The target is a DUF4873 domain-containing protein from an Acidimicrobiia bacterium.

Target sequence: MSYQGYVRVIGEGGNILDVVEASLGAIDHPGHRWGGTMIVWSGGALDGKTMMVDLEVPGSFRAPALILPGPVSGKQRQVSVLGSGDSPFGS

Starting nanobody, numbered sequentially along the chain: QVQLQESGGGLVQAGGSLRLSCAASGNKNALRSAGWYRQAPGKEREFVAAILPDDSTYYADSVKGRFTISRDNAKNTVYLQMNSLKPEDTAVYYCASKTTGYWGQGTQVTVSS

Here is the predicted structure of the unmutated complex.
């Protein structure tokens, strides 16, 4: 299953850090069953950082994920997502 | 090119209200996905509110119930209604076109106690 749409990025203490467009799905990565990419703004809270967050897909549970800096395209930056535990999308 | 112009900032007493506006030019779709962010002195820029193409809205927990984001597509403008303002809301408020990645130059909001 995959998910294309907006997610809430939840920081330490439960606060919303941003709402961003994400492309998530199954991945072949040691220790991570799901992940993908998010698009963030240059200069925002998520720009250029490696950090643990919770991701919330609309209508689903908050799922832990590691996010990592990715390539820049214009004023946007692609951020890699390595999800933890159960996928928060699909069935 | 997209240009975003914020307005409506100023000095207000705690408990007061302000309405910020963000007008876009150069792309009629620039505010189809839009947000408000803020930055206080010495702090990182933080998320305040977003409005998505389907009119869904999202808010930071610190402003939920007090702030309302809205959009007028005919005017290519996004608004932030800020009620029950607190000194902690003091910051430069930035409009962002999430569609295009452009930011406005910001508008200062100062809330006195």
């Amino acid at each position: 299953m995959s998910y294309q749409g907006y997610v809430r990025v939840i920081g330490e203490g439960g606060n919303i850090l941003d709402v961003v467009e994400a492309s998530l799905g199954a991945i072949d990565h040691p220790g991570h069953r799901w992940g993908g990419t998010m698009i963030v703004w240059s200069g925002g809270a998520l720009d250029g950082k490696t950090m643990m967050v919770d991701l919330e897909v609309p209508g689903s549970f908050r799922a832990p994920a590691l996010i990592l800096p990715g390539p820049v395209s214009g004023k946007q930056r692609q951020v890699s997502v390595l999800g933890s535990g159960d996928s928060p999308f699909g069935s | 090119q997209v240009q975003l112009q914020e307005s409506g900032g100023g000095l207000v007493q705690a408990g007061g209200s302000l309405r910020l506006s963000c007008a876009a030019s150069g792309n009629k779709n620039a505010l189809r996905s839009a947000g408000w962010y803020r930055q206080a002195p010495g702090k990182e820029r933080e998320f305040v509110a977003a409005i998505l193409p389907d009119d869904s809205t999202y808010y930071a927990d610190s402003v939920k119930g007090r702030f309302t984001i809205s959009r007028d597509n005919a005017k290519n403008t996004v608004y932030l209604q800020m009620n029950s303002l607190k000194p902690e809301d003091t910051a430069v408020y930035y409009c962002a076109s999430k569609t295009t990645g452009y930011w406005g130059q910001g508008t200062q909001v100062t809330v006195s106690s």

All structures and effects on binding described here come from computation, and none from experiment.

## Variant 1: S33W/G101P

In the starting binder, the first reference, S33 of CDR1 hydrogen-bonds to target Y6, and G101 of CDR3 grazes target W41 and K75. Predicted affinity increases following S33W/G101P, and this variant becomes the reference.

W33 trades the hydrogen bond for packing against target Y6, V19, V20 and E21, while P101 rests against target W41 and Q76. Binder Y37 gains a hydrogen bond and packing with target W41, binder L52 reaches target V19, and binder E44 loses its salt bridge to target K49. Greater nonpolar burial probably helps, though the swaps' contributions cannot be separated.

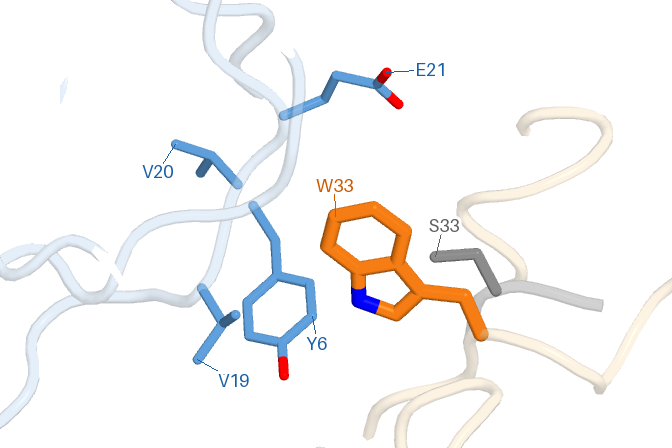
S33W beside target Y6, V19, V20 and E21, with the old side chain gray, the new one orange and target residues blue. Here and below, any dashes link polar atoms that lie close in one sampled model; the discussion ignores those that don't recur across predictions.

## Variant 2: L52F/Y59P

In CDR2, L52 lies against target Y6 and V19, and Y59 only brushes target I16. The sequence containing L52F/Y59P is predicted to bind far more loosely and is set aside.

No reliable binding arrangement emerges. Phenylalanine may crowd the interface, or proline may distort the binder's backbone.

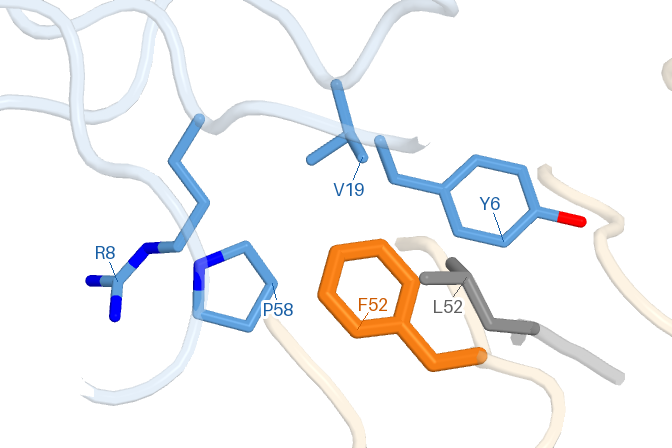
L52F with target Y6, R8, V19 and P58.

## Variant 3: Y102H

Y102 in CDR3 makes marginal contact with target W41 and K75 in the reference. In silico, Y102H should raise affinity, and it is carried forward.

H102 hydrogen-bonds to target K75. An unprotonated imidazole nitrogen can accept a bond from lysine, which plausibly explains the gain.

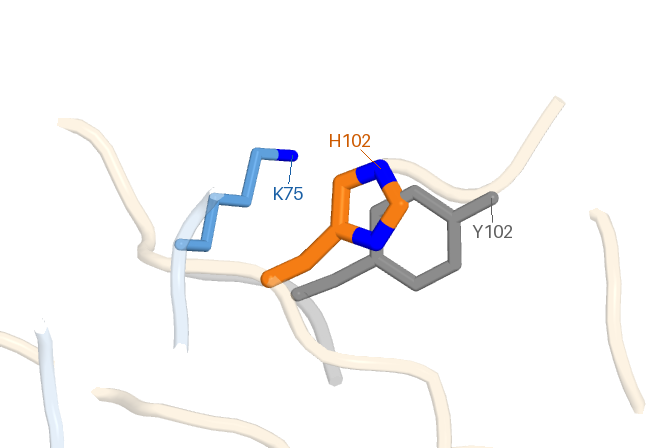
Y102H with target K75.

## Variant 4: Y59N/A96T

Binder Y59 skims target I16, while A96 in CDR3 sits against target W41. With Y59N/A96T in place, predicted binding falls, so the reference stands.

N59 and T96 keep essentially the same contacts, leaving the loss unexplained. A branched, polar threonine might fit less comfortably against the indole than alanine does.

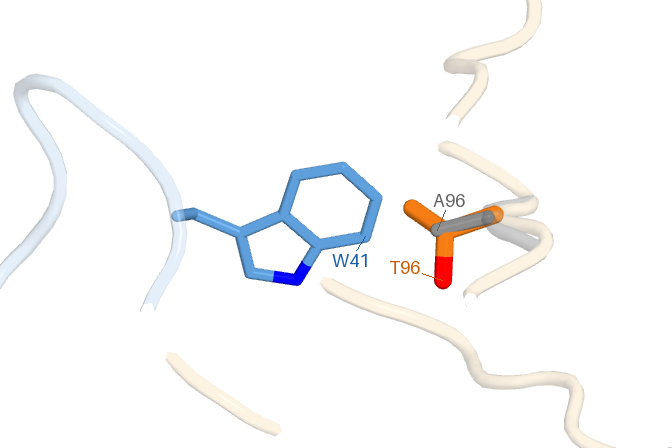
A96T with target W41.

## Variant 5: Y59N/K98R

The swap at peripheral Y59 now accompanies one at K98 in CDR3, which forms a salt bridge with target D18, hydrogen-bonds to the target V19 backbone and leans on target W41. Per the model, Y59N/K98R probably leaves affinity about the same, and neither swap is kept.

N59 stays peripheral. R98 preserves the lysine's interactions and adds a hydrogen bond to the target I39 backbone, but binder P101 no longer packs against target W41. These changes may offset each other.

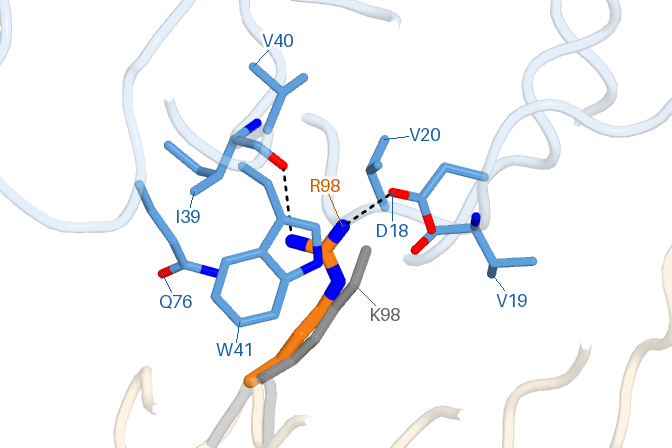
K98R with nearby target residues, including D18, V19, I39 and W41.

## Variant 6: L52Y/A96H

Binder L52 contacts target Y6 and V19, and binder A96 contacts target W41. Introducing L52Y/A96H sharply decreases predicted affinity, and the pair is dropped.

The complex cannot be modelled with confidence. Both swaps put larger, more polar rings at nonpolar contacts, so either could be responsible.

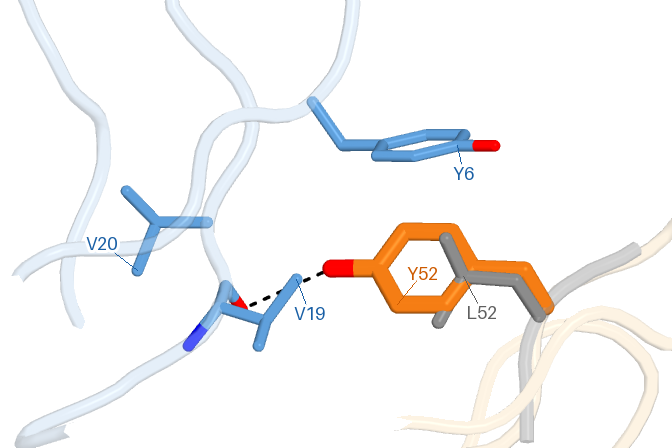
L52Y with target Y6, V19 and V20.

## Variant 7: L52W

Here only L52, the CDR2 partner of target Y6 and V19, changes. Predicted affinity decreases greatly following L52W, and leucine stays.

Again there is no dependable model of the complex. Every aromatic tried here accompanies a large loss, suggesting limited room, although only tryptophan is tested alone.

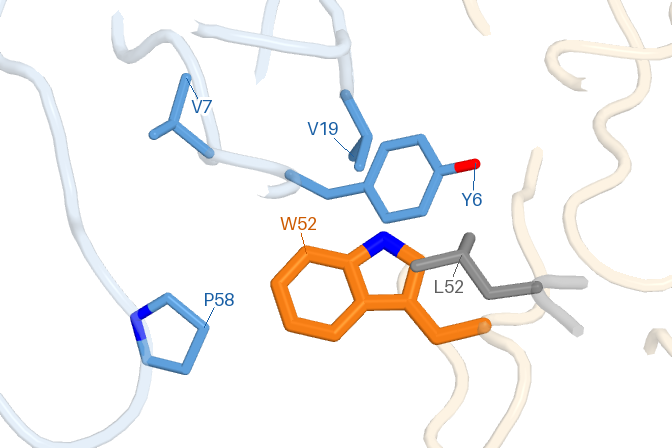
L52W with target Y6, V7, V19 and P58.

## Variant 8: A96W/P101L

In CDR3, A96 and P101 both lie against target W41, and P101 also meets target Q76. The sequence containing A96W/P101L is expected to bind much more loosely and is not retained.

No convincing bound arrangement is found. Extra bulk around target W41, or loss of proline's backbone constraint, may be the cause. Each enlargement of binder A96 accompanies a loss, but always with another swap present.

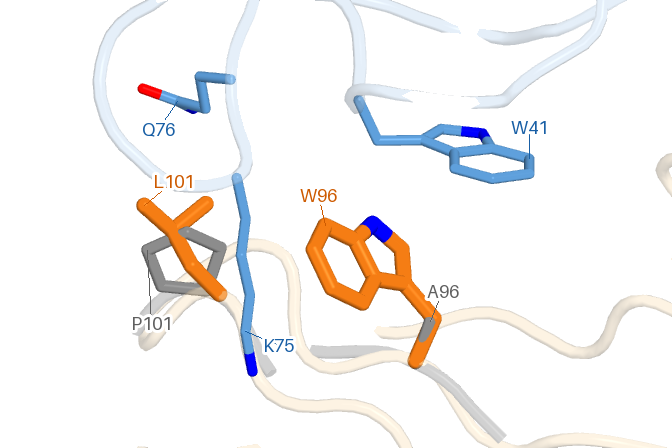
A96W/P101L with target W41, K75 and Q76.

## Variant 9: K98R

Binder K98, which engages target D18, W41 and the V19 backbone, is now swapped alone. In silico, K98R should not appreciably alter affinity, and the reference keeps lysine.

R98 again adds the bond to the target I39 backbone while binder P101 loses its packing on target W41. Either cation appears to serve. The similar outcome in variant 5 implies that Y59N is roughly neutral, which points toward A96T as the cost in variant 4.

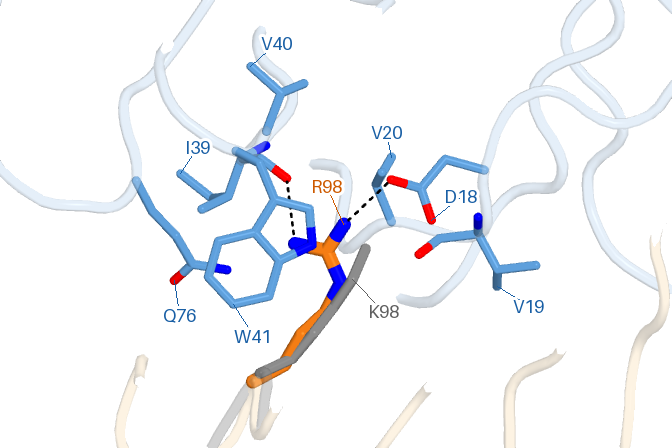
K98R with surrounding target residues, including D18, V19, I39 and W41.

## Variant 10: Y59H

Y59 of CDR2 lies at the fringe of the interface, just reaching target I16. With Y59H in place, predicted binding stays about level, and the swap is not adopted.

H59 is equally marginal, so this side chain probably contributes little.

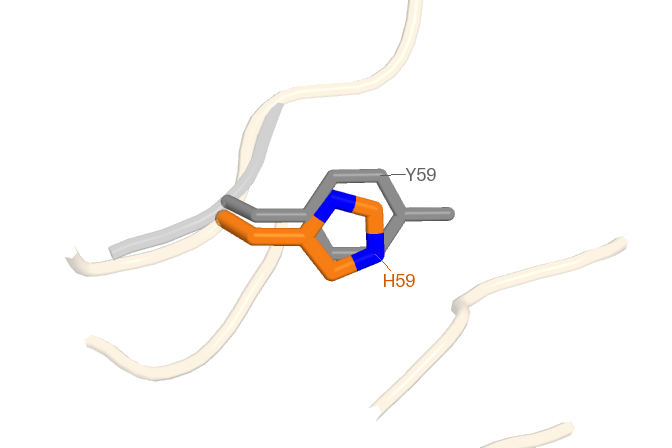
Y59H, with no target residue close enough to be drawn.

## Variant 11: Y58W/S97I

Y58 in CDR2 packs against target R8 and V19, and S97 in CDR3 lightly touches target W41. Per the model, Y58W/S97I probably lowers affinity substantially, so the reference is unchanged.

The model gives no trustworthy placement of the binder. Both side chains grow, and crowding at either site is possible.

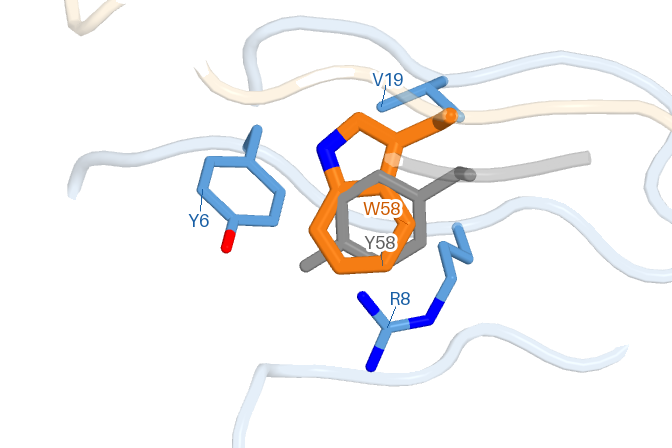
Y58W with target Y6, R8 and V19.

## Variant 12: Y58H/Y59N

These swaps replace neighbouring CDR2 tyrosines: Y58, against target R8 and V19, and Y59, faintly touching target I16. Introducing Y58H/Y59N greatly increases predicted affinity, making this the new reference.

H58 hydrogen-bonds to target R8 while still packing against target V19, and N59 remains marginal. Since Y59N appeared neutral earlier, histidine is the likelier source of the gain, though it is not tested alone. Its compact ring can combine a hydrogen-bond acceptor with a flat packing surface.

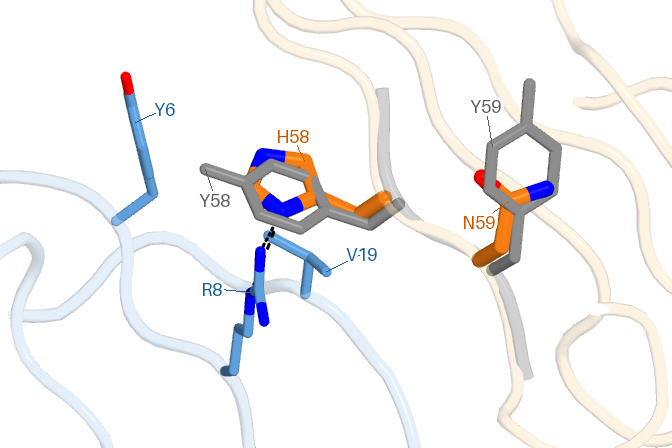
Y58H/Y59N with target Y6, R8 and V19.

## Variant 13: D54T

D54 in CDR2 has only a glancing contact with target Y6. Predicted affinity decreases following D54T, and aspartate is retained.

T54 makes no persistent contact with the target. So small a change hardly explains the result, and aspartate may instead support the loop's shape.

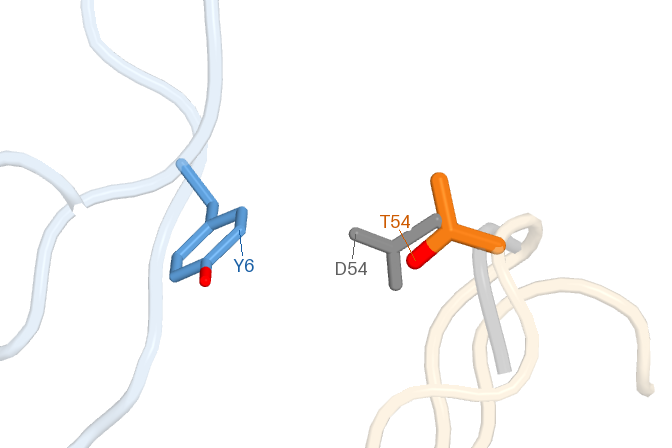
D54T with target Y6.

## Variant 14: H58M

Binder H58 hydrogen-bonds to target R8 and rests on target V19. The sequence containing H58M is predicted to bind far more loosely and is discarded.

M58 packs against both residues but lacks the hydrogen bond. Binder L52 loses its packing on target V19, while binder E44 regains its salt bridge to target K49. Packing alone seems insufficient to replace histidine.

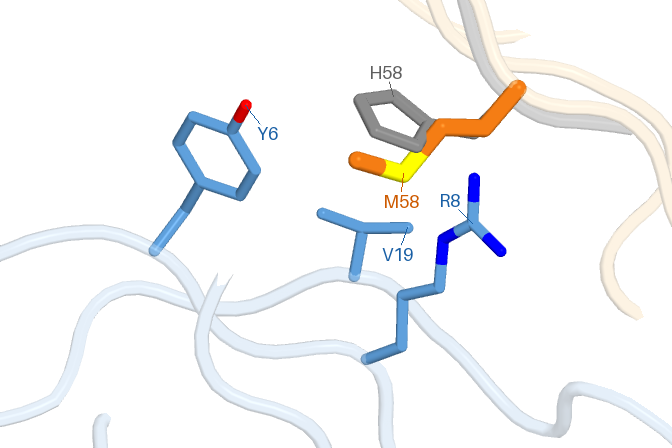
H58M with target Y6, R8 and V19.

## Variant 15: S56E/P101G

S56 in CDR2 grazes target Y6, and P101 in CDR3 packs against target W41 and Q76. In silico, S56E/P101G should lower affinity markedly, and neither swap is carried forward.

E56 packs against and hydrogen-bonds to target Y6, and binder K98 gains a backbone hydrogen bond with target Q76. However, G101 only skims target W41, K75 and Q76, and binder H58 loses its bond to target R8. These losses, perhaps with a more flexible CDR3, may outweigh the gains, but neither swap is isolated.

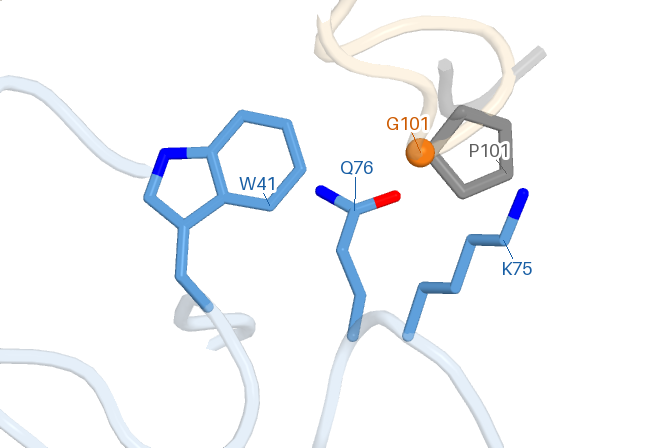
P101G with target W41, K75 and Q76.

## Variant 16: W33K/H58D

Binder W33 covers target Y6, V19, V20 and E21, while binder H58 engages target R8 and V19. With W33K/H58D in place, predicted binding falls steeply, and the reference holds.

K33 forms a salt bridge with target E21 and still packs on target Y6, but leaves V19 and V20. D58 packs against target R8 and V19 and forms a salt bridge with R8. Binder E44, A50 and D61 gain contacts with target K49, V19 and N15, respectively, while binder K98 loses its packing on target W41. The new ion pairs apparently cannot repay the loss of the rings.

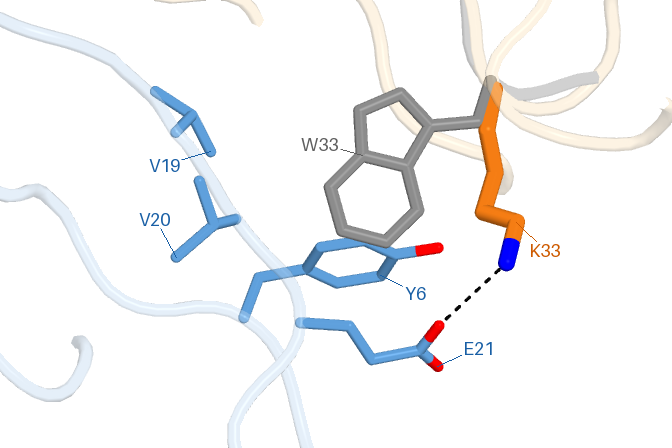
W33K with target Y6, V19, V20 and E21.

## Variant 17: H58D

Binder H58, the partner of target R8 and V19, is now swapped with W33 intact. Per the model, H58D probably lowers affinity, so histidine remains.

D58 again packs against both residues and forms the salt bridge with target R8. Stripping water from a carboxylate beside nonpolar target V19 may cost more than the ion pair returns. The larger drop in variant 16 suggests that W33K carries its own penalty.

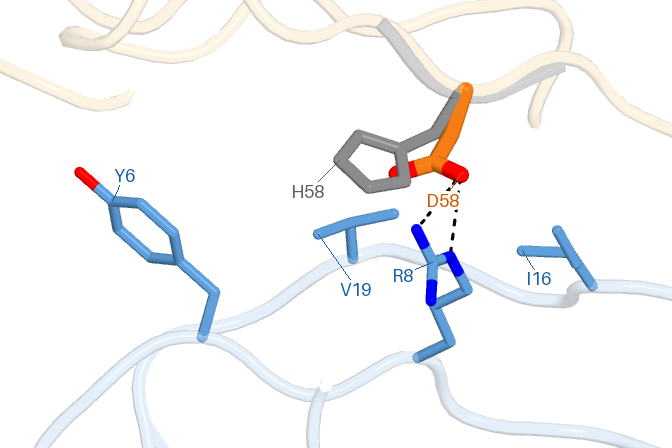
H58D with target Y6, R8, I16 and V19.

## Variant 18: H58R

This swap also replaces H58, with its hydrogen bond to target R8 and packing against target V19. Introducing H58R greatly decreases predicted affinity, and it is not kept.

R58 still contacts target V19 but brings a positive charge close to target R8, making repulsion a likely cause. As with methionine, binder L52 loses its packing on target V19 and binder E44 pairs with target K49, hinting that long side chains here shift the binder.

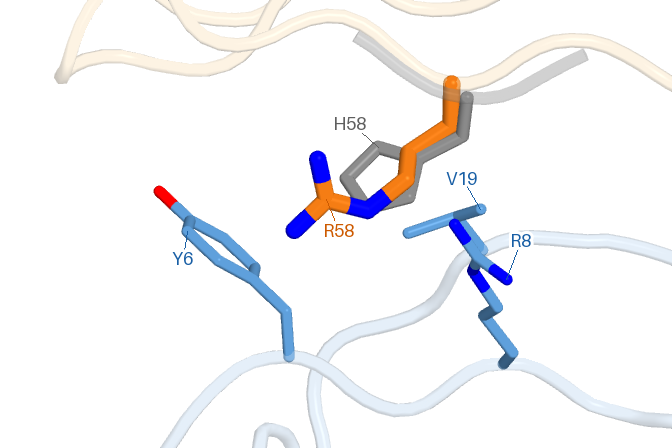
H58R with target Y6, R8 and V19.

## Final design and target preferences

The best design overall is variant 12, which carries S33W, Y58H, Y59N, G101P and Y102H. Its interface is modelled with confidence, and it is predicted to bind far more strongly than the starting nanobody.

Final sequence: QVQLQESGGGLVQAGGSLRLSCAASGNKNALRWAGWYRQAPGKEREFVAAILPDDSTHNADSVKGRFTISRDNAKNTVYLQMNSLKPEDTAVYYCASKTTPHWGQGTQVTVSS

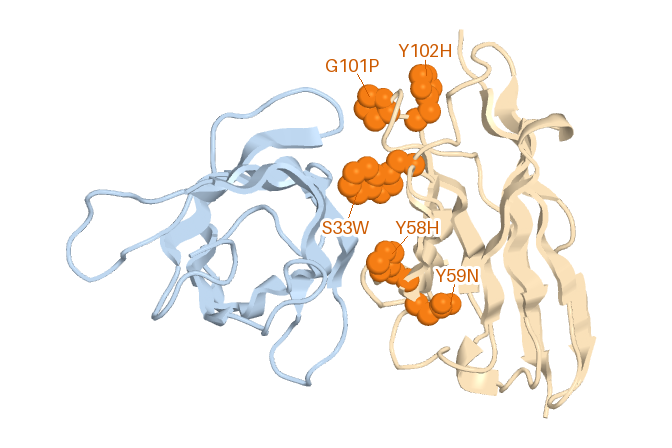
The final complex, with the target pale blue, the binder pale orange and side chains that differ from the start shown as orange spheres.

The predictions favor a binder that covers target Y6, V19 and W41 closely and supplies polar partners for target R8 and D18. Over target Y6 and V19, they prefer a broad tryptophan at binder position 33 and leucine at 52. At 58, histidine does best, bonding to target R8 while packing on V19. At 98, either lysine or arginine pairs with target D18.

Around target W41, the favored binder residues are a small alanine at 96 and proline at 101, although the evidence for both comes from paired swaps. Framework Y37, F47 and W103, never varied, complete the packing across target I16 to V19 and W41. At the edges, histidine is preferred to tyrosine at binder position 102 and aspartate to threonine at 54, while 59 appears to tolerate asparagine or histidine.

The predictions argue against aromatics at binder position 52, added bulk near target W41, a positive charge beside target R8, and trading the rings at 33 and 58 for salt bridges.